# Minibinder interface review: 2-phospho-L-lactate guanylyltransferase

The target is 2-phospho-L-lactate guanylyltransferase from Methanopyri.

Target sequence: MRFVVPFADRGDRKTRLSSCMDEETRERFALAMLRHVVRVLSKFGEVEVVTPDSSLSVPGTKVRRSDASLDELPLPDGEFGLVMSDLPLLSEEDVERALEGLKDADVVLCPSRRGGTSGVFVRKGVRFRPTFGGVSFPRNLRRAEKQGVEVAVVKSLGFFADVDEPEDLLDAALLGRREVAKIARSVVEV

Starting binder sequence: MTPEEIAAEVDRLIGILKTDPAKAEETVMALLTYSDMIDEGLNSRRRMLETGEFPGLTEEEAKRHMKIYRKALRKLAKALWDWNN

Here is the predicted structure of the unmutated complex.
Amino acid sequence: MRFVVPFADRGDRKTRLSSCMDEETRERFALAMLRHVVRVLSKFGEVEVVTPDSSLSVPGTKVRRSDASLDELPLPDGEFGLVMSDLPLLSEEDVERALEGLKDADVVLCPSRRGGTSGVFVRKGVRFRPTFGGVSFPRNLRRAEKQGVEVAVVKSLGFFADVDEPEDLLDAALLGRREVAKIARSVVEV
Amino acid sequence: MTPEEIAAEVDRLIGILKTDPAKAEETVMALLTYSDMIDEGLNSRRRMLETGEFPGLTEEEAKRHMKIYRKALRKLAKALWDWNN
């Protein structure tokens, strides 16, 4: 299995958290979440991080430099999983369920809590390009339906609980692990 | 949903989280959704108290809603913490 994990450039990471985190903390937090997601995905296959940041290095991954938007990311021709980096609660079970979904579907979509899309899994030989931003999950579902491909939906805690707004930090503080939880707890008064 | 109804649902879901492991994941996701609704409710009442304008409420109702929401959020946070630790 091949995974693509998009990651923002330095200075563009988690800017919606600026009301509660300075830039250095946002950088550390974004990287901590990325490392968590990479750790989980690496148990199932090779992970490629795609980022405009030419200086990024993430142990155990291939880092591909790209200025492409999320909607225009370079995607593999074969079977792949596109997974967002801001999933501090992502577990092995979440990934297993998505991969199981590909046994009976051409595309697996994993919604996030506010109608976004935090995971997209595409079967070998299937062409599907997801869209992002705003309430993307219904748009991706409609794109897949219009294409006539078989679609499965995997709703799981790890794909659901992305961290993008200040109120999302509570999730990481309460339910997160390692550095992600430590940083979130330093900001959120529980 | 009224603040009281939200608080009641939080209590019900906490009960499920404590007693039914098979429903834990869906219950946590529901609690996180109610956490979002509570945050929205708190922000709304906070703005009313700051501006001194209370569309659809009295000042006393807005303050009472804040107390209900804060209590529900504290219970929700403790339940999630206990479940994860």
């Amino acid at each position: 299995m091949r995974f693509v994990v998009p990651f923002a450039d330095r200075g563009d990471r988690k800017t919606r958290l600026s009301s509660c985190m300075d830039e250095e903390t946002r950088e550390r937090f974004a990287l901590a979440m990325l490392r968590h997601v990479v750790r989980v995905l690496s148990k199932f296959g090779e992970v490629e991080v795609v980022t405009p940041d030419s200086s990024l290095s993430v142990p155990g991954t291939k880092v591909r430099r790209s200025d492409a938007s999320l909607d225009e990311l370079p995607l593999p021709d074969g079977e792949f999983g596109l997974v967002m980096s801001d999933l501090p609660l992502l577990s092995e079970e979440d990934v297993e369920r998505a991969l199981e979904g590909l046994k009976d579907a051409d595309v697996v979509l994993c919604p996030s809590r506010r109608g976004g899309t935090s995971g997209v899994f595409v079967r070998k030989g299937v062409r599907f390009r997801p869209t992002f931003g705003g309430v993307s999950f219904p748009r991706n579902l409609r794109r897949a339906e219009k294409q006539g491909v078989e679609v499965a939906v995997v709703k799981s805690l790890g794909f659901f609980a992305d961290v993008d707004e200040p109120e999302d930090l509570l999730d990481a503080a309460l339910l997160g692990r390692r550095e992600v939880a430590k940083i979130a707890r330093s900001v959120v008064e529980v | 949903m009224t603040p009281e109804e939200i608080a009641a649902e939080v209590d019900r879901l906490i009960g499920i989280l404590k007693t039914d492991p098979a429903k834990a994941e869906e219950t946590v996701m529901a609690l996180l959704t109610y956490s979002d609704m509570i945050d929205e409710g708190l922000n709304s009442r906070r703005r009313m108290l700051e501006t001194g304008e209370f569309p659809g409420l009295t000042e006393e109702e807005a303050k009472r809603h804040m107390k209900i929401y804060r209590k529900a959020l504290r219970k929700l946070a403790k339940a999630l913490w206990d479940w994860n630790n």

Every structure and outcome here is a computed prediction, and none has been tested by experiment.

## Helix 3 at the target's L174 and L175

The first mutant combines A77->G and N84->Y in binder helix 3. A77 rests against the target's L174, while N84 hydrogen-bonds to that leucine's backbone and touches the adjacent L175. For this mutant, predicted affinity falls far below that of the starting design, and neither substitution is kept. No reliable bound arrangement emerges, so contacts cannot explain the loss. Glycine may loosen the helix and tyrosine may fit poorly, but their effects cannot be separated.

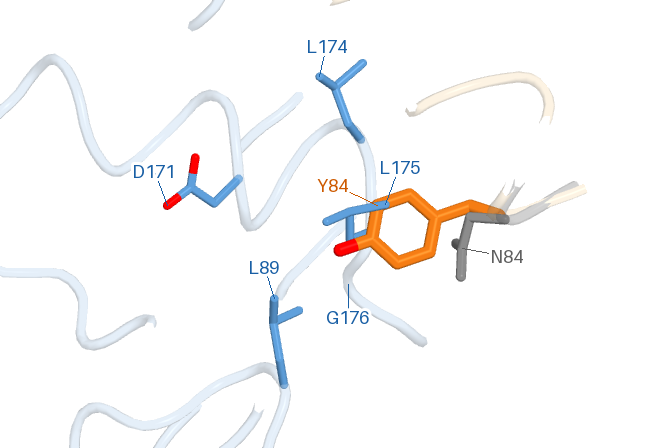
N84->Y is overlaid on the starting design's pose near target residues L174 and L175, with the old side chain gray, the new one orange and the target's residues blue. Throughout, dashed lines are the polar contacts of just the one model drawn; only those that persist from model to model count as bonds in the text.

## Helix 2 at the charged patch around the target's E167

D36->N changes a helix 2 aspartate that forms salt bridges with the target's R113 and R114 but also lies near its acidic D168. In the prediction, the substitution helps binding greatly, and this becomes the best design so far. N36 hydrogen-bonds to all three residues and to the backbone of target E167, against which it also packs. Binder L32 gains contact with target L175. The likely benefit is relief from repulsion by D168, which seems to outweigh the lost salt bridges.

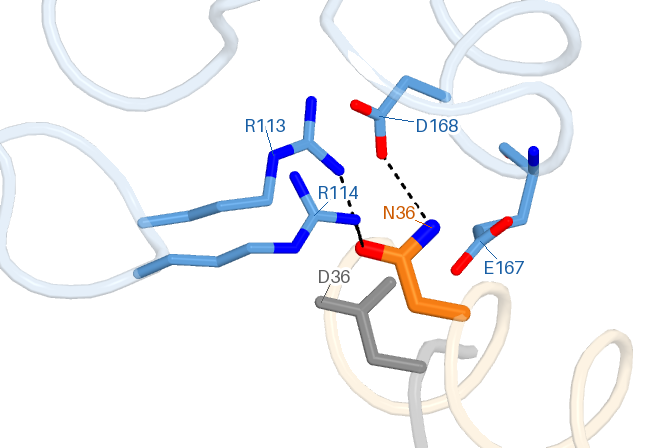
D36->N is shown with target residues R113, R114, E167 and D168.

One helical turn along, E40->R replaces a glutamate that sits close to another, the target's E167. With R40 installed, the design is predicted to be a superior binder, and the substitution is carried forward alongside N36. The arginine lies against E167 and forms a salt bridge with it. Turning repulsion into attraction probably more than pays for bringing a positive charge near target R114.

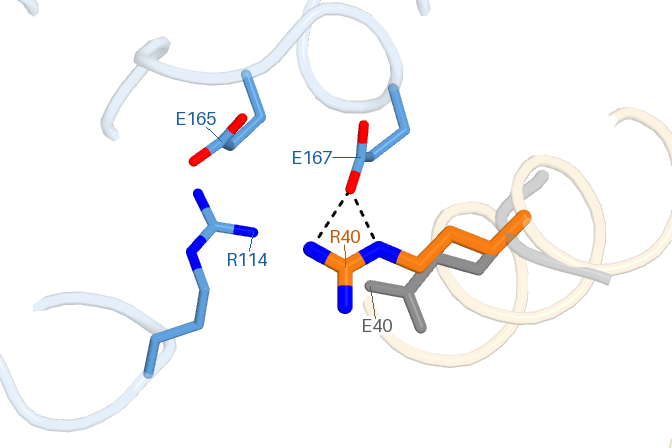
E40->R is shown with target residues R114, E165 and E167.

## Helix 2 at the target's R97 and L157

E25->D shortens a binder side chain with several roles. Although near the target's acidic D94, E25 forms a salt bridge with its R97, packs against S156 and L157, and hydrogen-bonds to the L157 backbone. Once the binder is modified this way, its computed affinity falls below that of the best design so far. D25 keeps the salt bridge and hydrogen bond but loses the packing, which suggests that glutamate's extra methylene matters.

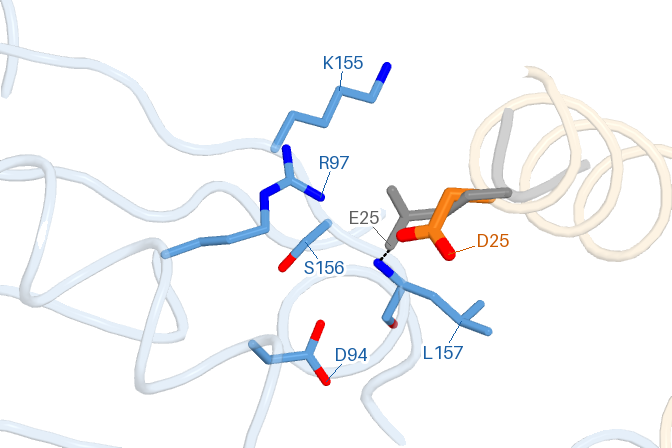
E25->D is shown with target residues D94, R97, S156 and L157.

Consider E25->V, which puts a small, branched hydrophobe in place of the same glutamate. It is predicted to worsen binding sharply, so E25 stays. Valine only grazes target L157, and both the salt bridge and the hydrogen bond disappear. The position appears to need a carboxylate as well as reach.

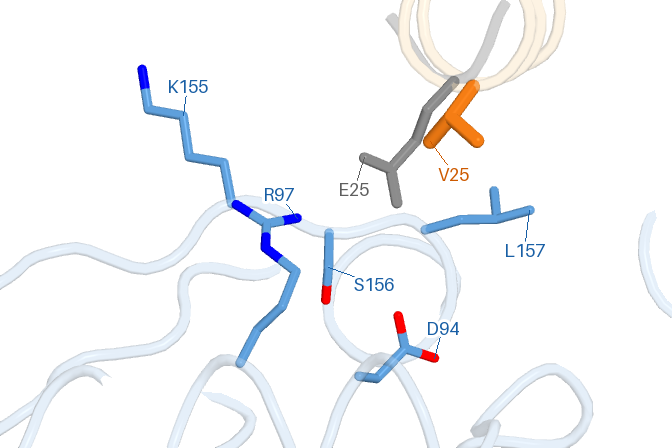
E25->V is shown with target residues D94, R97, S156 and L157.

## The target's hydrophobic surface from L157 to L174

A77->L enlarges the binder alanine that touches target L174. Carrying it, the binder forms a weaker predicted interaction than the best design so far. L77 keeps that contact and also reaches target L170, so the contacts alone do not explain the decline. Leucine's particular shape may sit awkwardly here.

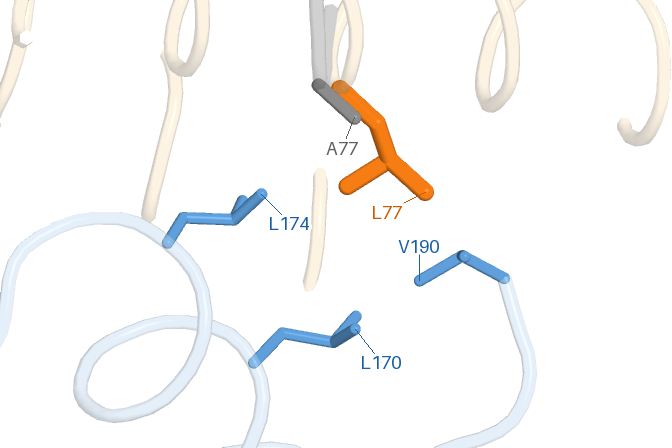
A77->L is shown with target residues L170, L174 and V190.

S35->E replaces a helix 2 serine that only brushes target L170. For this mutant, modelled affinity falls relative to the best design so far. The glutamate packs against L170 but brings its charge close to target D171, and that repulsion probably costs more than the packing returns.

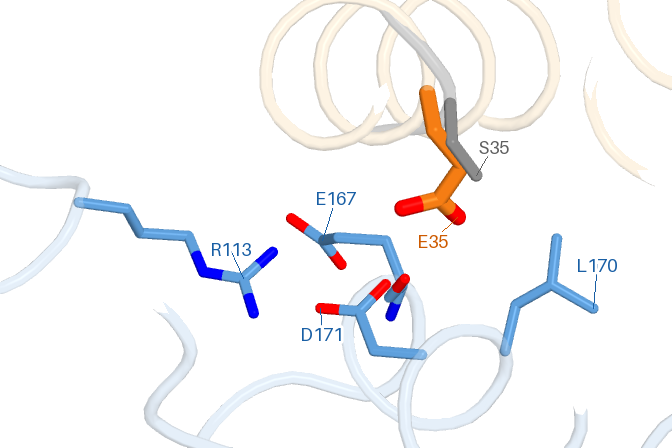
S35->E is shown with target residues R113, E167, L170 and D171.

M29->Y alters the helix 2 methionine that lies across the target's S156, L157 and F160. By computation, it hurts binding badly and is not kept. Tyrosine retains S156 and F160 but loses L157. Binder E25 also comes away from S156, and binder N36 loses its hydrogen bonds to target R114 and the E167 backbone. A rigid ring seems to disturb a fit that flexible methionine accommodates.

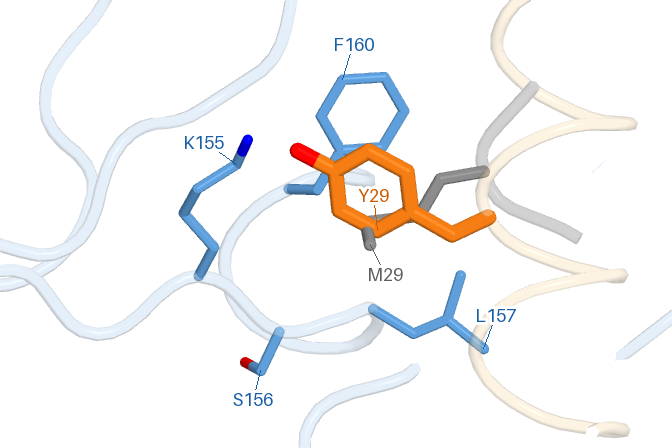
M29->Y is shown with target residues K155, S156, L157 and F160.

L80->W exchanges a helix 3 leucine that rests on target L174. With tryptophan installed, the design is expected to be a far inferior binder, and L80 stays. The mutant cannot be placed on the target with confidence, so its contacts are unknown. The indole may simply be too large for the space.

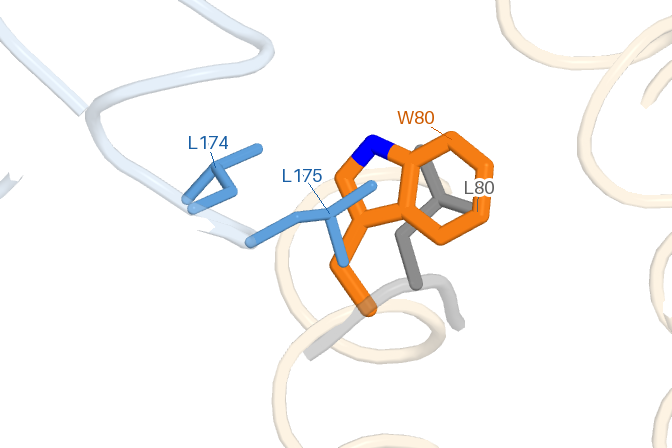
L80->W is shown with target residues L174 and L175.

The next mutant pairs E25->Q with A77->L, changing the binder's salt-bridge partner for target R97 and its alanine against target L174. With both modifications, predicted affinity falls far below that of the best design so far. Q25 keeps only its packing against target L157, and L77 meets target L170 instead of L174. Binder N36 again loses its bonds to target R114 and the E167 backbone. The loss exceeds that from A77->L alone, suggesting that neutralizing position 25 adds its own cost.

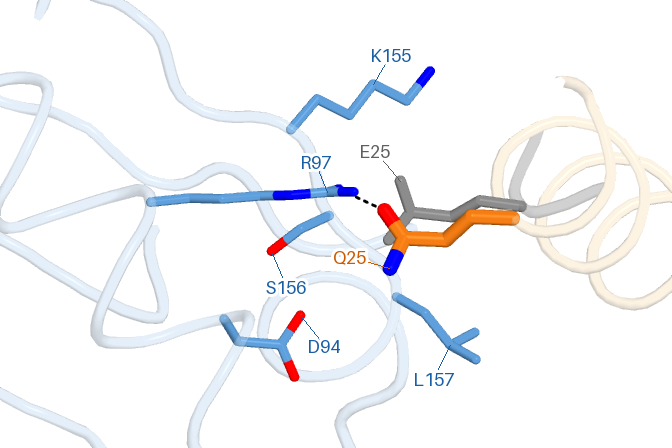
E25->Q is shown with target residues D94, R97, S156 and L157.

## Both helices around the target's E167 and L170

Consider D39->I together with R70->K. Binder D39 lies against the like-charged target E167, whereas R70, in helix 3, has no persistent target contact. The pair is predicted to improve binding, and both join N36 and R40 in the best design so far. I39 packs against target E167 and L170, K70 still makes no lasting contact, and binder N36 gives up its hydrogen bond to target R113. Trading repulsion for nonpolar packing at 39 is the plausible cause, although neither substitution is tested alone.

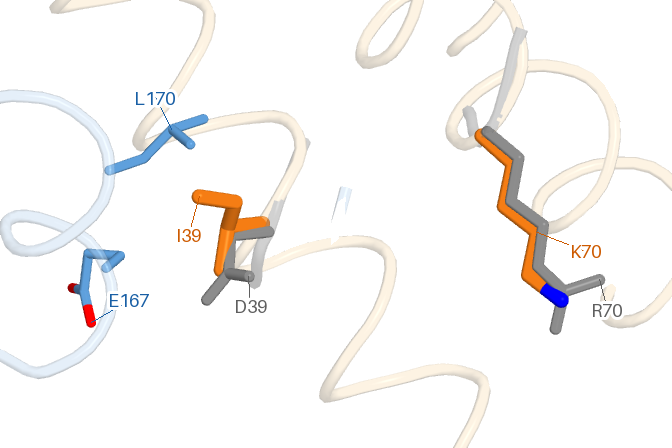
The D39->I and R70->K mutant is shown with target residues E167 and L170.

L73->I and L80->F change two helix 3 leucines that touch target L170 and L174, respectively. Carrying both, the binder forms a weaker modelled interaction than the best design so far. Those contacts persist, with I73 adding target V190 and F80 adding target L175. However, binder W81 loses the target's L174 and R185, and binder M29 loses its S156. The new packing may displace more useful contacts, though neither substitution can be singled out.

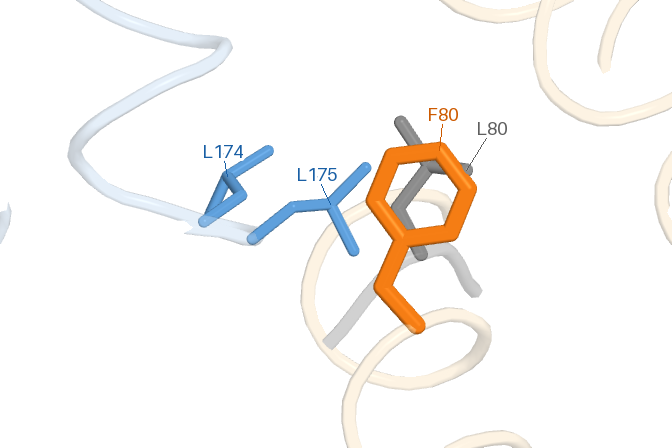
L80->F is shown with target residues L174 and L175.

Another mutant combines I39->N with L73->I. Both original binder residues touch target L170, and I39 also touches target E167. For this pair, predicted affinity falls relative to the best design so far. I73 still meets L170, while N39 retains only E167. Lost hydrophobic contact at 39 is a reasonable explanation, but L73->I appears in both weakened pairs and may contribute.

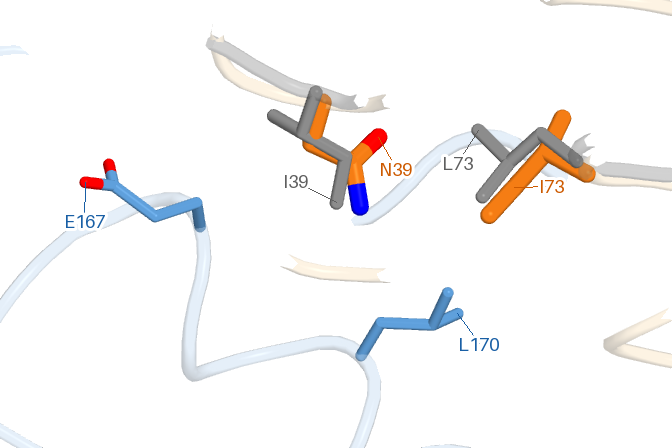
I39->N and L73->I are shown with target residues E167 and L170.

N36->K replaces the binder asparagine that now hydrogen-bonds to the target's R114, D168 and E167 backbone and packs against E167. In the prediction it neither helps nor hurts binding appreciably, so N36 stays. Lysine keeps the packing without those hydrogen bonds, and binder R40 gains a salt bridge to target E165. That bridge may compensate, or avoiding a negative charge at 36 may matter more than any particular hydrogen bond.

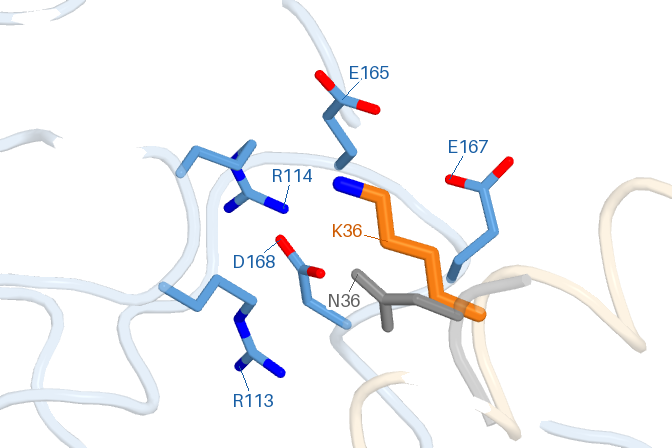
N36->K is shown with target residues R113, R114, E165, E167 and D168.

## Packing near the target's L157, F160 and V190

V28->I adds a carbon to the helix 2 valine that touches target L157. With it installed, the design is predicted to be a roughly equivalent binder, and V28 is retained. Isoleucine touches the same leucine and finds no new partner, which probably explains the lack of change.

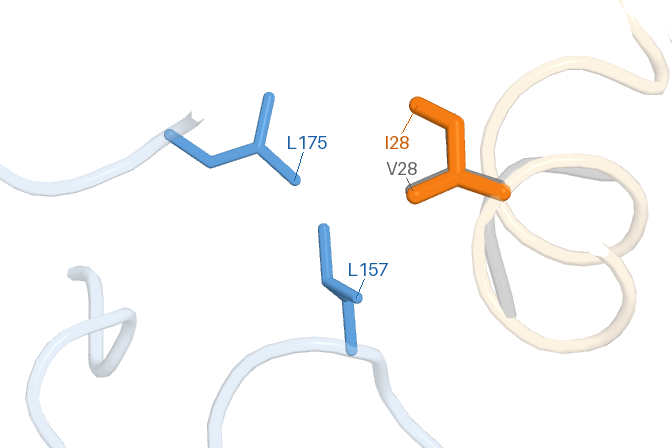
V28->I is shown with target residues L157 and L175.

M29->Y is next made in the design containing I39 and K70, where the methionine still spans target S156, L157 and F160. So modified, the binder loses computed affinity against the best design so far. Tyrosine keeps all three partners this time, and binder N36 gains contact with target R113, but binder E25 again loses S156. That recurring loss suggests the ring interferes with its neighbor's packing.

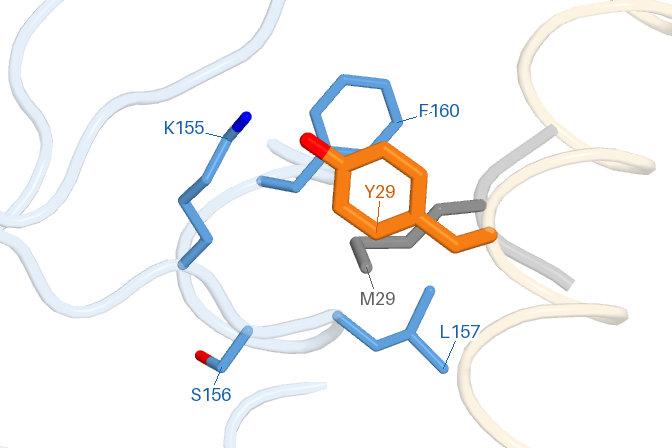
M29->Y is shown beside target residues K155, S156, L157 and F160.

Consider L32->M with L73->K. Binder L32 rests against target D171 and L175, and binder L73 against target L170. Together the substitutions are expected to leave binding about where it is, and neither is kept. M32 touches the target's L157, F160, A161 and D171 but leaves L175. K73 holds L170 and hydrogen-bonds to the backbone of target E189. Binder M29 and W83 also gain target K155 and L157, respectively. The added contacts bring no clear benefit, perhaps because flexible side chains are costly to hold in place.

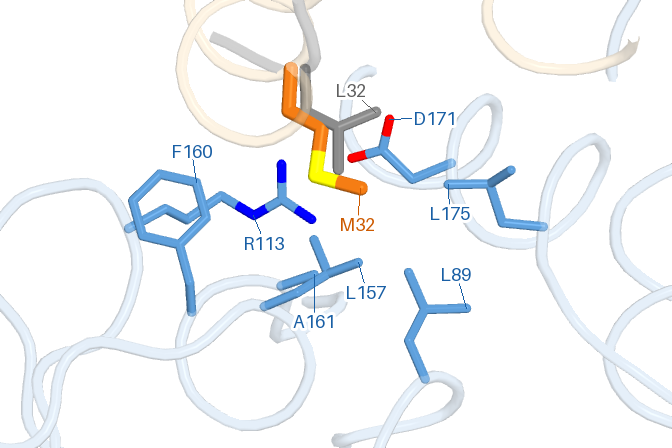
L32->M is shown with target residues L157, F160, A161, D171 and L175.

A77->I replaces the binder alanine, which in this design touches target L174 and V190. Carrying isoleucine, the binder forms a predicted interaction that about matches that of the best design so far, and A77 stays. I77 keeps both partners and adds target L170, while binder W81 gains V190. The site apparently tolerates some bulk without rewarding it. The contrast with leucine could reflect either branching or the intervening substitutions.

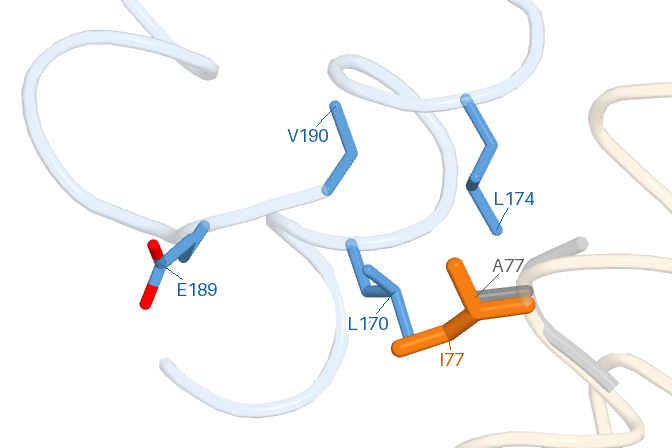
A77->I is shown with target residues L170, L174, E189 and V190.

## The whole interface

The best design overall carries D36->N, D39->I, E40->R and R70->K. It is predicted to bind far better than the starting design, and its interface is modelled with confidence.

Final binder sequence: MTPEEIAAEVDRLIGILKTDPAKAEETVMALLTYSNMIIRGLNSRRRMLETGEFPGLTEEEAKRHMKIYKKALRKLAKALWDWNN

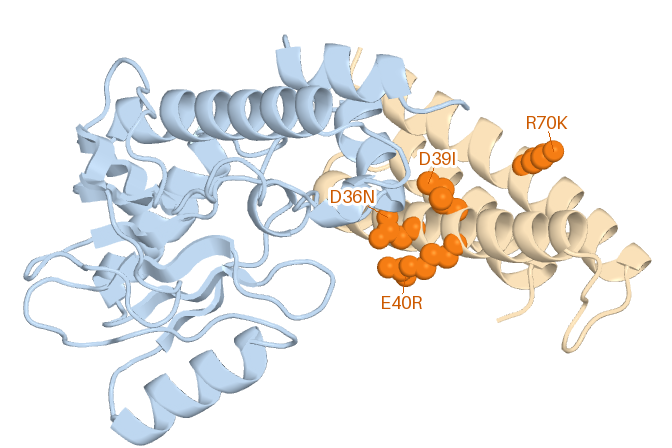
The final complex is shown with the target pale blue, the binder pale orange and the side chains that differ from the start as orange spheres.

The predictions favor a binder that keeps negative charge away from the target's E167, D168 and D171. On helix 2, that means asparagine or lysine at 36, arginine at 40 and serine over glutamate at 35. Position 39 probably does best with a hydrophobe such as isoleucine that reaches target L170. An acid is favored at binder position 25, however, where glutamate both pairs with target R97 and packs against S156 and L157. Shorter or uncharged residues are best avoided there.

Across the target's L157, F160, L170, L174 and L175, the predictions favor nonpolar side chains of modest size: methionine at binder position 29, valine or isoleucine at 28, alanine or isoleucine at 77, and leucine at 32, 73 and 80. Methionine at 32 with lysine at 73 does about as well. Binder W81, W83 and N84 complete this surface, though none is varied alone. Tyrosine at 29, leucine at 77 and tryptophan at 80 are disfavored, as is the pairing of I73 with F80. Touching more of this target does not reliably raise predicted affinity, whereas every mutant that raises it removes an acid from beside the target's acidic patch.